Designing an antibody Fv against a cupin domain-containing protein

The target was a cupin domain-containing protein from Alphaproteobacteria: MSKNASMKSTPKQASTEVSNPASADLWLGLQVRAMRKSAGLSLKELAEKAGLSIGMISQIERGAASPSIRSLRQISEALKVPTSLFFQEGDIPPANEIGRIVRNNARRIMMLRQNGVSKELLTPDFSGTVELLLIRLEPGGTSGPEYYTHKGEEAGLVLCGAIKLWVEEDSYILKAGDSFRFKSTLPHRYCSASDEVTEVLWVDTPPYY

The starting Fv, numbered sequentially along each chain, was: VH: DVQLKQSGPGLVQPSQSLSITCTVSGFSLTGLDVHWVRQSPGKGLEWLGVIFHNGKTKYNAAFISRLTISKDNSKSQVFFKMNSLQANDTGIYYCGREGAPGEIDYWGQGTSVTVSS VL: DIQMTQTTSSLSASLGDRVTISCRASQDIYLLLNWYQQKPDGTVKLLIYYAKQLQSGVPSRFSGSGSGTDYSLTISNLEQEDIATYFCQQSVELPYTFGGGTKLEIK

This is the structural model for those sequences.
Amino acid sequence: MSKNASMKSTPKQASTEVSNPASADLWLGLQVRAMRKSAGLSLKELAEKAGLSIGMISQIERGAASPSIRSLRQISEALKVPTSLFFQEGDIPPANEIGRIVRNNARRIMMLRQNGVSKELLTPDFSGTVELLLIRLEPGGTSGPEYYTHKGEEAGLVLCGAIKLWVEEDSYILKAGDSFRFKSTLPHRYCSASDEVTEVLWVDTPPYY
Amino acid sequence: DVQLKQSGPGLVQPSQSLSITCTVSGFSLTGLDVHWVRQSPGKGLEWLGVIFHNGKTKYNAAFISRLTISKDNSKSQVFFKMNSLQANDTGIYYCGREGAPGEIDYWGQGTSVTVSS
Amino acid sequence: DIQMTQTTSSLSASLGDRVTISCRASQDIYLLLNWYQQKPDGTVKLLIYYAKQLQSGVPSRFSGSGSGTDYSLTISNLEQEDIATYFCQQSVELPYTFGGGTKLEIK
């Protein structure tokens, strides 16, 4: 009985093999589809559980749309899987660095290309009380149209470019060197405010992902 | 399939009130903001106000004394009421959904309002 | 408040022409600039957001450019359906403000 887990091998998305922007969204979409089928759910059933339209789930699975930050969480909750599964794997660190050090060339990455957003995990995993991310925004990049909430508190520092940040009914243009902090239970969203790449060092406690 | 459909009267007598209902579909009023904009013959497009996802409002200072925006999230309806209309309030009134990055990405069909002089 | 200026209020062009409509802001708006098309029947559609990004379903003959305070909408290969009034709008801060509009006619 040598046939085993090989039939469920992870999609062949290598950690750095995404050479086409459409391929990045397709990788995420294939993860969603694989997890949905593994849970025995139809598109309609996942859509109902996630509170999203059938059309939206279908577009995400085909790589035709990127989910917003809020939608990604709703899908994860409906599938009962951690959002960490949507971060591509990095290289395995040396034994003495496991759980402590993340090297620049070994970061786990989540790409939401059609939203113009990528997130690099700067902490070793999702198990601590602090999560550190490098958020990159292409010109026009956005968390999505919807405001979203989660428990905890977050803070950040704009490293380059500029970001427009909404918190409740207020909004702010933050430029390189500006920082922020707010309770994550306040509805928030963001977008790029620069014609260059924007990078924000972003901290969540507890981890959002 | 995002849609905003407007209803309300088109002809208004001076000093009367204008009421417009904007019924939305394809999105939740608890997740996005809705703006009101009008077009008048001498001024082009003019922002009137917003009702935020959380139910708070902000108004253009020129209208704050006579404009009320409210909503019913469960009915997917946004309500616009402007009092004491005068001839220069004649125009087309629109509701619109704010997307990110802050554009009005879907508009209602508009409500033509004529205030007889 | 941020003032948005479209100095050309009306423009006539021939089918197939390339047309450029300018918009200037009274201060830097960080590419938070949108373009709208208002058809003669009063319907309004978003064409361009974030100064340069084409809205889904909008023909590729529309394009946006600019930065800082100066922005432009370009229509290449003008078609009959492009008869409309075009407005720019800043989304940096409330109140959101619009340019005065540019009415495009086909001669």

All structures and binding effects here are computed estimates that only experiments could confirm.

1. The first trial changed G to Q at VH position 99, Y to I at VL 30 and Y to H at VL 50. VH G99 had grazed the target's P145 and R189. VL Y30 had touched target I173, K175 and A193, and VL Y50 target P139, G140, S192 and S194. The predicted effect on binding was about neutral, so the starting design remained the incumbent. VL I30 kept only I173, and VL H50 only a bond to the S192 backbone. Fresh contacts from VH Q99 and VH A100 may have compensated.

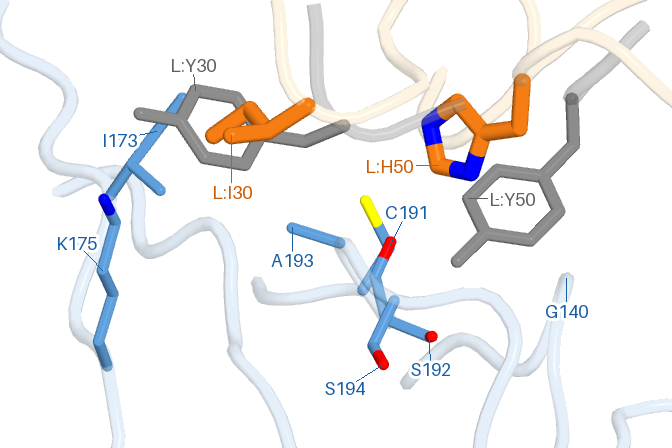
Y to H at VL 50 and Y to I at VL 30 near target I173, K175 and S192, with old side chains gray, new ones orange and target residues blue. Each close-up shows one of several predicted models, with close polar atoms joined by dashes; a bond that most other predictions lack is treated as absent in the text.

2. Next came K to W at VH 58 and G to L at VH 102. The lysine had formed a salt bridge with target D170, and the glycine had brushed W166. By prediction, these replacements probably left the binder holding the target less tightly, and they were dropped. VH L102 reached target K164, W166 and C191, but VH W58 found no stable partner. Losing the charge pair plausibly outweighed the added packing.

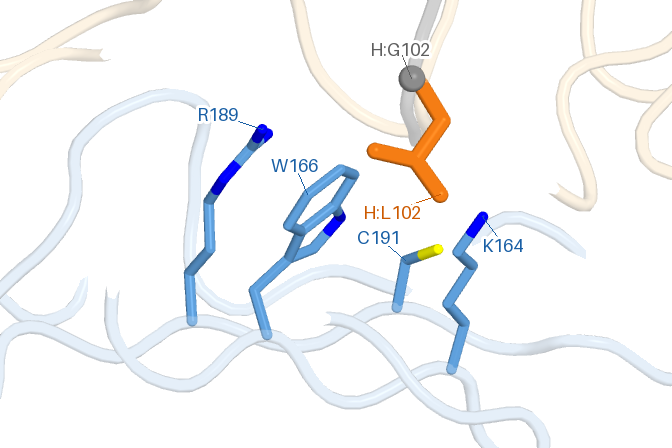
G to L at VH 102 near target K164, W166 and C191.

3. This trial made F to L at VH 52, which had rested against target E169, and E to D at VH 98, which had paired with R189. Here is what that did in the model: it lowered affinity, and the incumbent stayed. Both interactions survived, so the contacts did not explain the decline. The shorter aspartate may have met the arginine less comfortably.

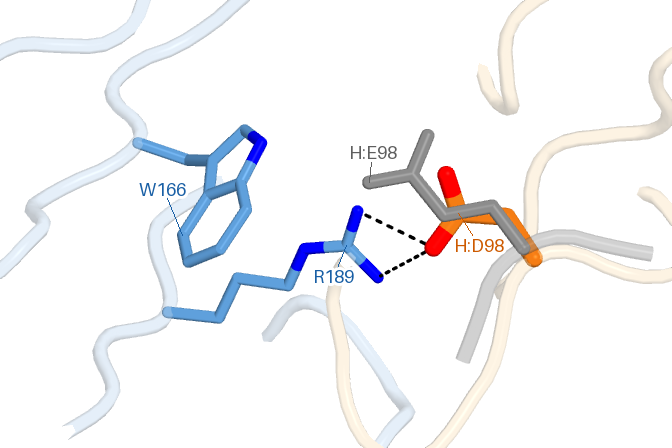
E to D at VH 98 beside target W166 and R189.

4. The replacements were A to D at VH 100, L to K at VL 32 and S to D at VL 91. VH A100 had skimmed target T142, G144, P145 and R189. VL L32 had lain loosely near target K164, I173 and C191–A193, and the VL S91 backbone had bonded to K164. The set was predicted to disfavor complex formation strongly and was discarded. VH D100 gained a hydrogen bond to T142, and VL D91 kept the backbone bond. However, VL K32 put a positive charge beside K164, and VH D33 lost its salt bridge to R189. Both changes were likely costly.

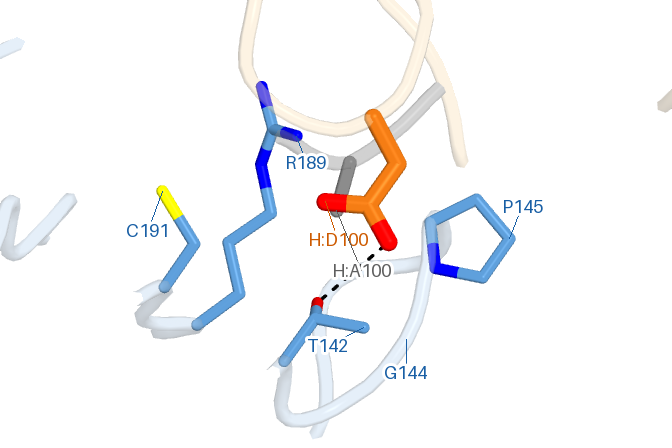
A to D at VH 100 among target T142, P145 and R189.

5. This trial paired L to T at VH 32, which had leaned on target P145 and E146, with E to R at VL 93, which had no steady partner. The computed effect was roughly neutral, and neither was kept. VH T32 loosened its hold, while VL R93 only grazed K164. VH A100 settled against T142 and P145 and bonded to R189, perhaps balancing the loss.

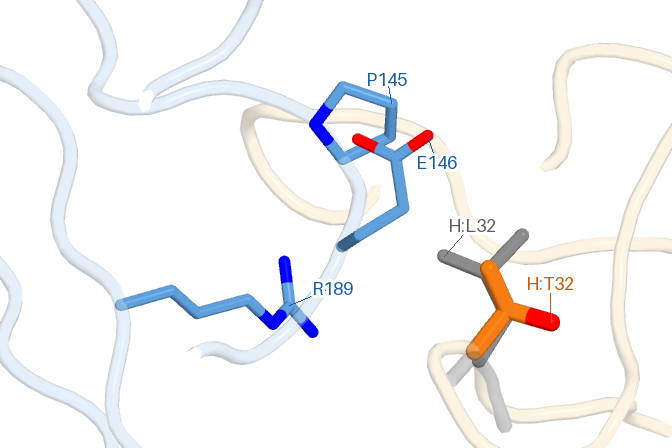
L to T at VH 32 beside target P145 and E146.

6. VH received L to F at position 32, D to E at 33 and G to S at 99. The leucine had touched target P145 and E146, the aspartate had hydrogen-bonded to Y147 and paired with R189, and the glycine had lain near P145 and R189. The modelled binder probably gripped the target far less tightly, so the incumbent stood. The first two positions kept their partners and VH S99 met P145, leaving no obvious cause. Enlarging three nearby side chains may have strained the fit.

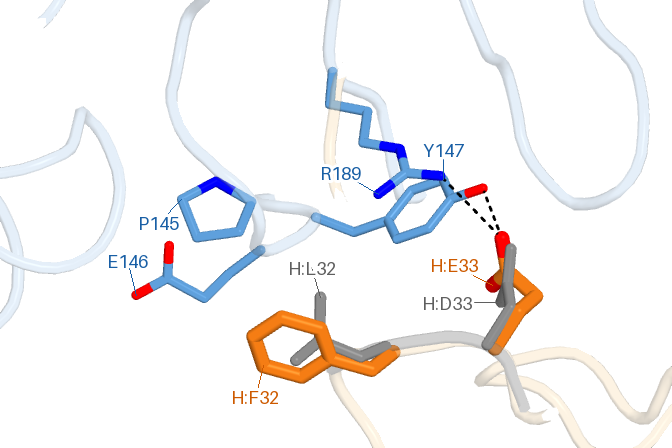
L to F at VH 32 and D to E at VH 33 facing target P145, Y147 and R189.

7. Next were N to S at VH 54, whose asparagine had hydrogen-bonded to target E169, and V to A at VL 92, whose backbone had bonded to K164. The pair raised predicted affinity, and this design became the incumbent. Both bonds persisted. VH K58 gained a hydrogen bond to the E169 backbone and VH P101 met W166, although other contacts faded, including the backbone bond from VH G31 to Y147. Smaller side chains may have let the loops seat better.

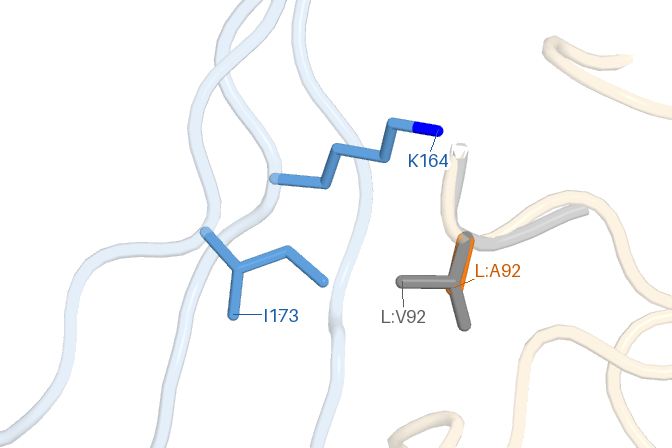
V to A at VL 92 near target K164 and I173.

8. This trial changed L to H at VH 32, next to target P145 and E146, and D to A at VH 33, the partner of Y147 and R189. The computation indicated that this likely disfavored complex formation, and both were dropped. VH H32 kept the leucine's neighbors, but VH A33 engaged nothing. Removing a carboxylate that supplied both a hydrogen bond and a salt bridge was the likeliest cause.

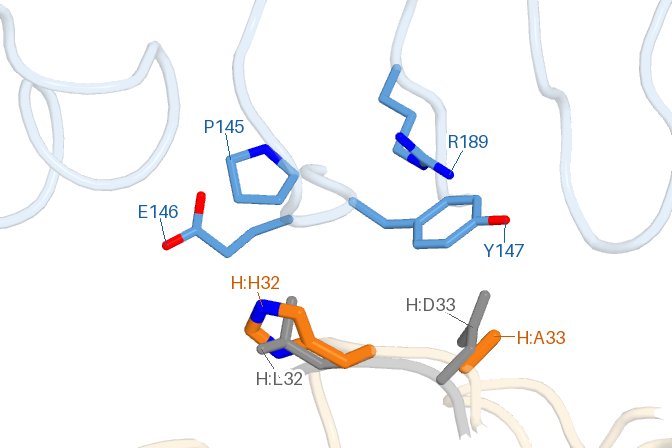
L to H at VH 32 and D to A at VH 33 near target P145, Y147 and R189.

9. The replacements were P to F at VH 101, Y to W at VL 30 and E to W at VL 93. In the incumbent, the proline had touched target W166 and R189, the tyrosine I173 and A193, and the glutamate, faintly, K164. The predicted effect was favorable, and all three were carried forward. VH F101 lay against target G140, T142 and C191, VL W30 covered A162, I173 and K175, and VL W93 joined it at I173. VH G31 regained its bond to Y147. The broad rings probably buried more nonpolar surface, though no single one could be credited.

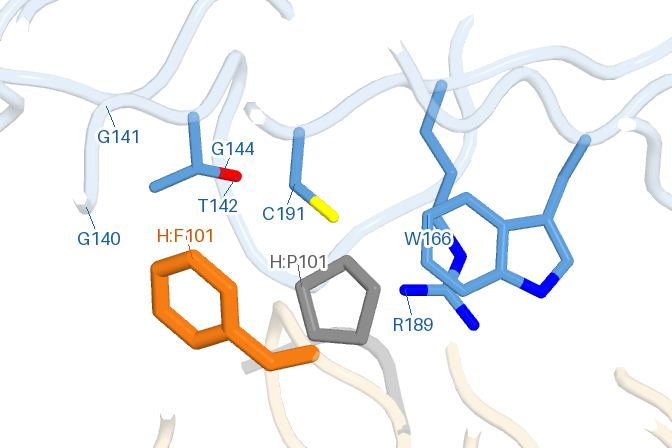
P to F at VH 101 among target G140, T142 and C191.

10. VH took L to Y at position 32, F to W at 52 and A to I at 100. The leucine had contacted target P145 and E146, and the phenylalanine E169. The alanine had touched T142 and P145, with its backbone bonded to R189. The binder was expected to bind much less tightly, and the incumbent remained. The larger residues found no new partners, while VH G31 lost its bond to Y147 and VH K58 lost its bonds to E169 and D170. Extra bulk may have displaced the neighboring loops.

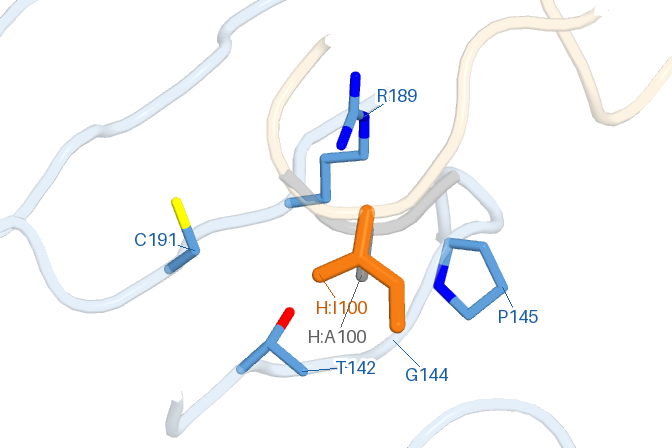
A to I at VH 100 beside target T142, P145 and R189.

11. This trial made T to I at VH 30, G to E at VH 99 and A to Y at VH 100. The threonine had brushed target R70, the other two had bonded to R189 through their backbones, and the alanine had also touched T142 and P145. In the model, the set lowered affinity and was not kept. VH I30 still only brushed R70. VH Y100 added G144 and VH K56 paired with E168, but VH E99 traded its R189 bond for contact with P145, and VH G31 released Y147. The lost backbone bonds probably mattered more than the gains.

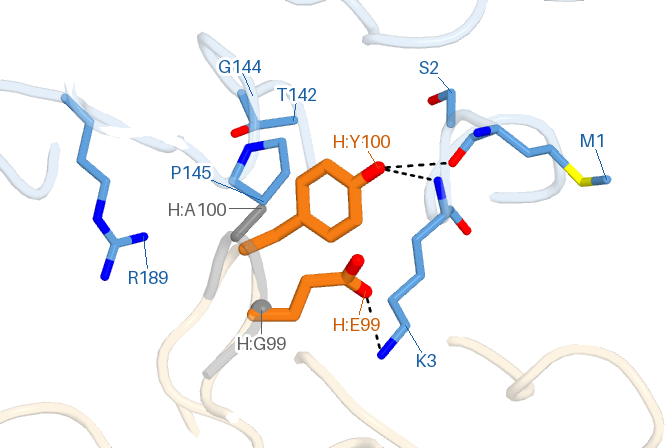
A to Y at VH 100 and G to E at VH 99 near target T142, P145 and R189.

12. Next came K to G at VH 58, A to P at VH 100 and L to P at VL 32. The lysine had held target E169 and D170, the alanine T142, P145 and R189, and the leucine K164. These replacements were computed to disfavor complex formation heavily and were set aside. VH P100 preserved the alanine's contacts and added G144, but VH G58 and VL P32 fell away from the target. As in trial 2, losing the D170 salt bridge probably contributed.

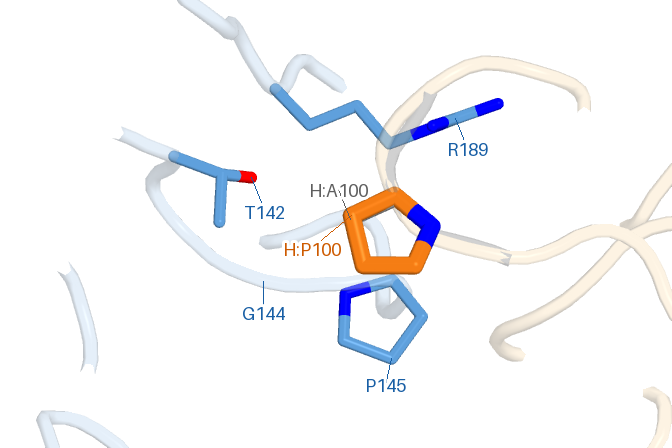
A to P at VH 100 against target T142, G144 and P145.

13. The replacements were S to G at VH 54, E to D at VH 98 and S to H at VL 91. These positions had bonded to target E169, R189 and K164, respectively. The predicted effect was detrimental, and the incumbent stayed. VH D98 and VL H91 kept their bonds, but VH G54 had no side chain to offer E169, and VH A100 lost its backbone bond to R189. These missing hydrogen bonds may account for the decline.

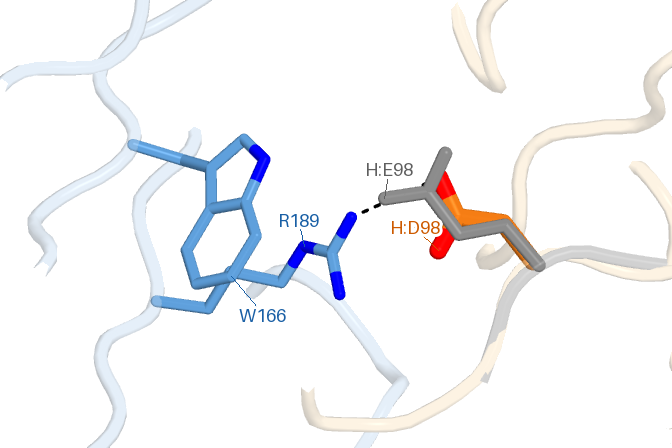
E to D at VH 98 next to target R189 and W166.

14. This trial changed G to K at VH 31, L to F at VL 32 and Y to W at VL 50. The glycine had bonded backbone to backbone with target Y147, and the leucine had touched K164. The tyrosine had lain against P139, G140 and S192, with hydrogen bonds to S192 and S194. The modelled binder probably held the target more tightly, and it became the incumbent. VH K31 kept the backbone bond and reached the acidic E146. VL F32 spread across K164, I173, C191 and A193, while VL W50 covered P139, G140 and S192–S194. Wider packing apparently outweighed the tyrosine's lost hydrogen bonds, although the contributions were not separated.

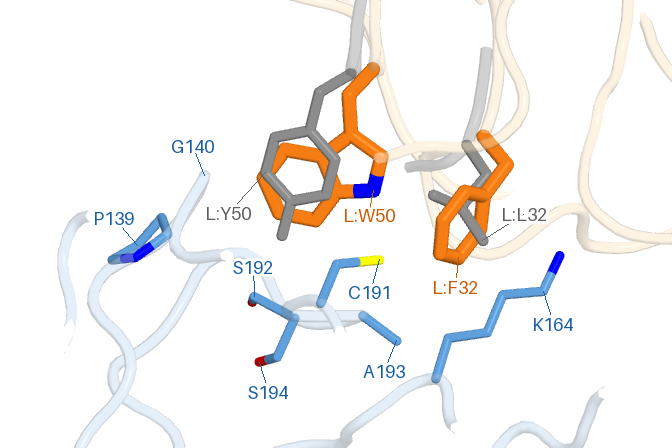
Y to W at VL 50 and L to F at VL 32 over target P139, K164, C191 and A193.

The best design combined the replacements from trials 7, 9 and 14. It had a confidently modelled interface and was predicted to bind far better than the start: VH: DVQLKQSGPGLVQPSQSLSITCTVSGFSLTKLDVHWVRQSPGKGLEWLGVIFHSGKTKYNAAFISRLTISKDNSKSQVFFKMNSLQANDTGIYYCGREGAFGEIDYWGQGTSVTVSS VL: DIQMTQTTSSLSASLGDRVTISCRASQDIWLFLNWYQQKPDGTVKLLIYWAKQLQSGVPSRFSGSGSGTDYSLTISNLEQEDIATYFCQQSAWLPYTFGGGTKLEIK

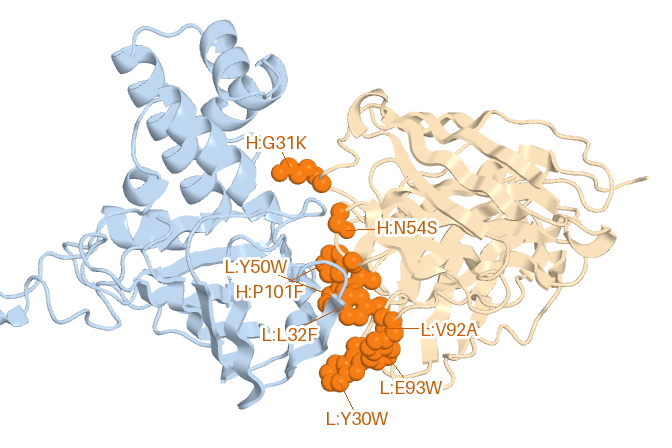
The whole final complex, with the target pale blue, the binder pale orange and side chains that differ from the start as orange spheres.

Overall, the predictions favored aromatic rings at VH 101 and VL 30, 32, 50 and 93, covering the target around G140, I173 and C191–S194. They also favored keeping the polar anchors: VH D33 on target Y147, VH E98 on R189, VH S54 and VH K56 on E169, and VH K58 on D170. Backbone bonds ran from VH 31 to Y147, from the small VH G99 and VH A100 to R189, and from VL S91 and VL A92 to K164.

The predictions argued against stripping those anchors or placing a lysine at VL 32 beside target K164. Bulk was not welcome everywhere, since every design with a ring at VH 32 or anything larger than alanine at VH 100 fared worse. Because replacements always came in groups, these preferences remained inferences from combinations.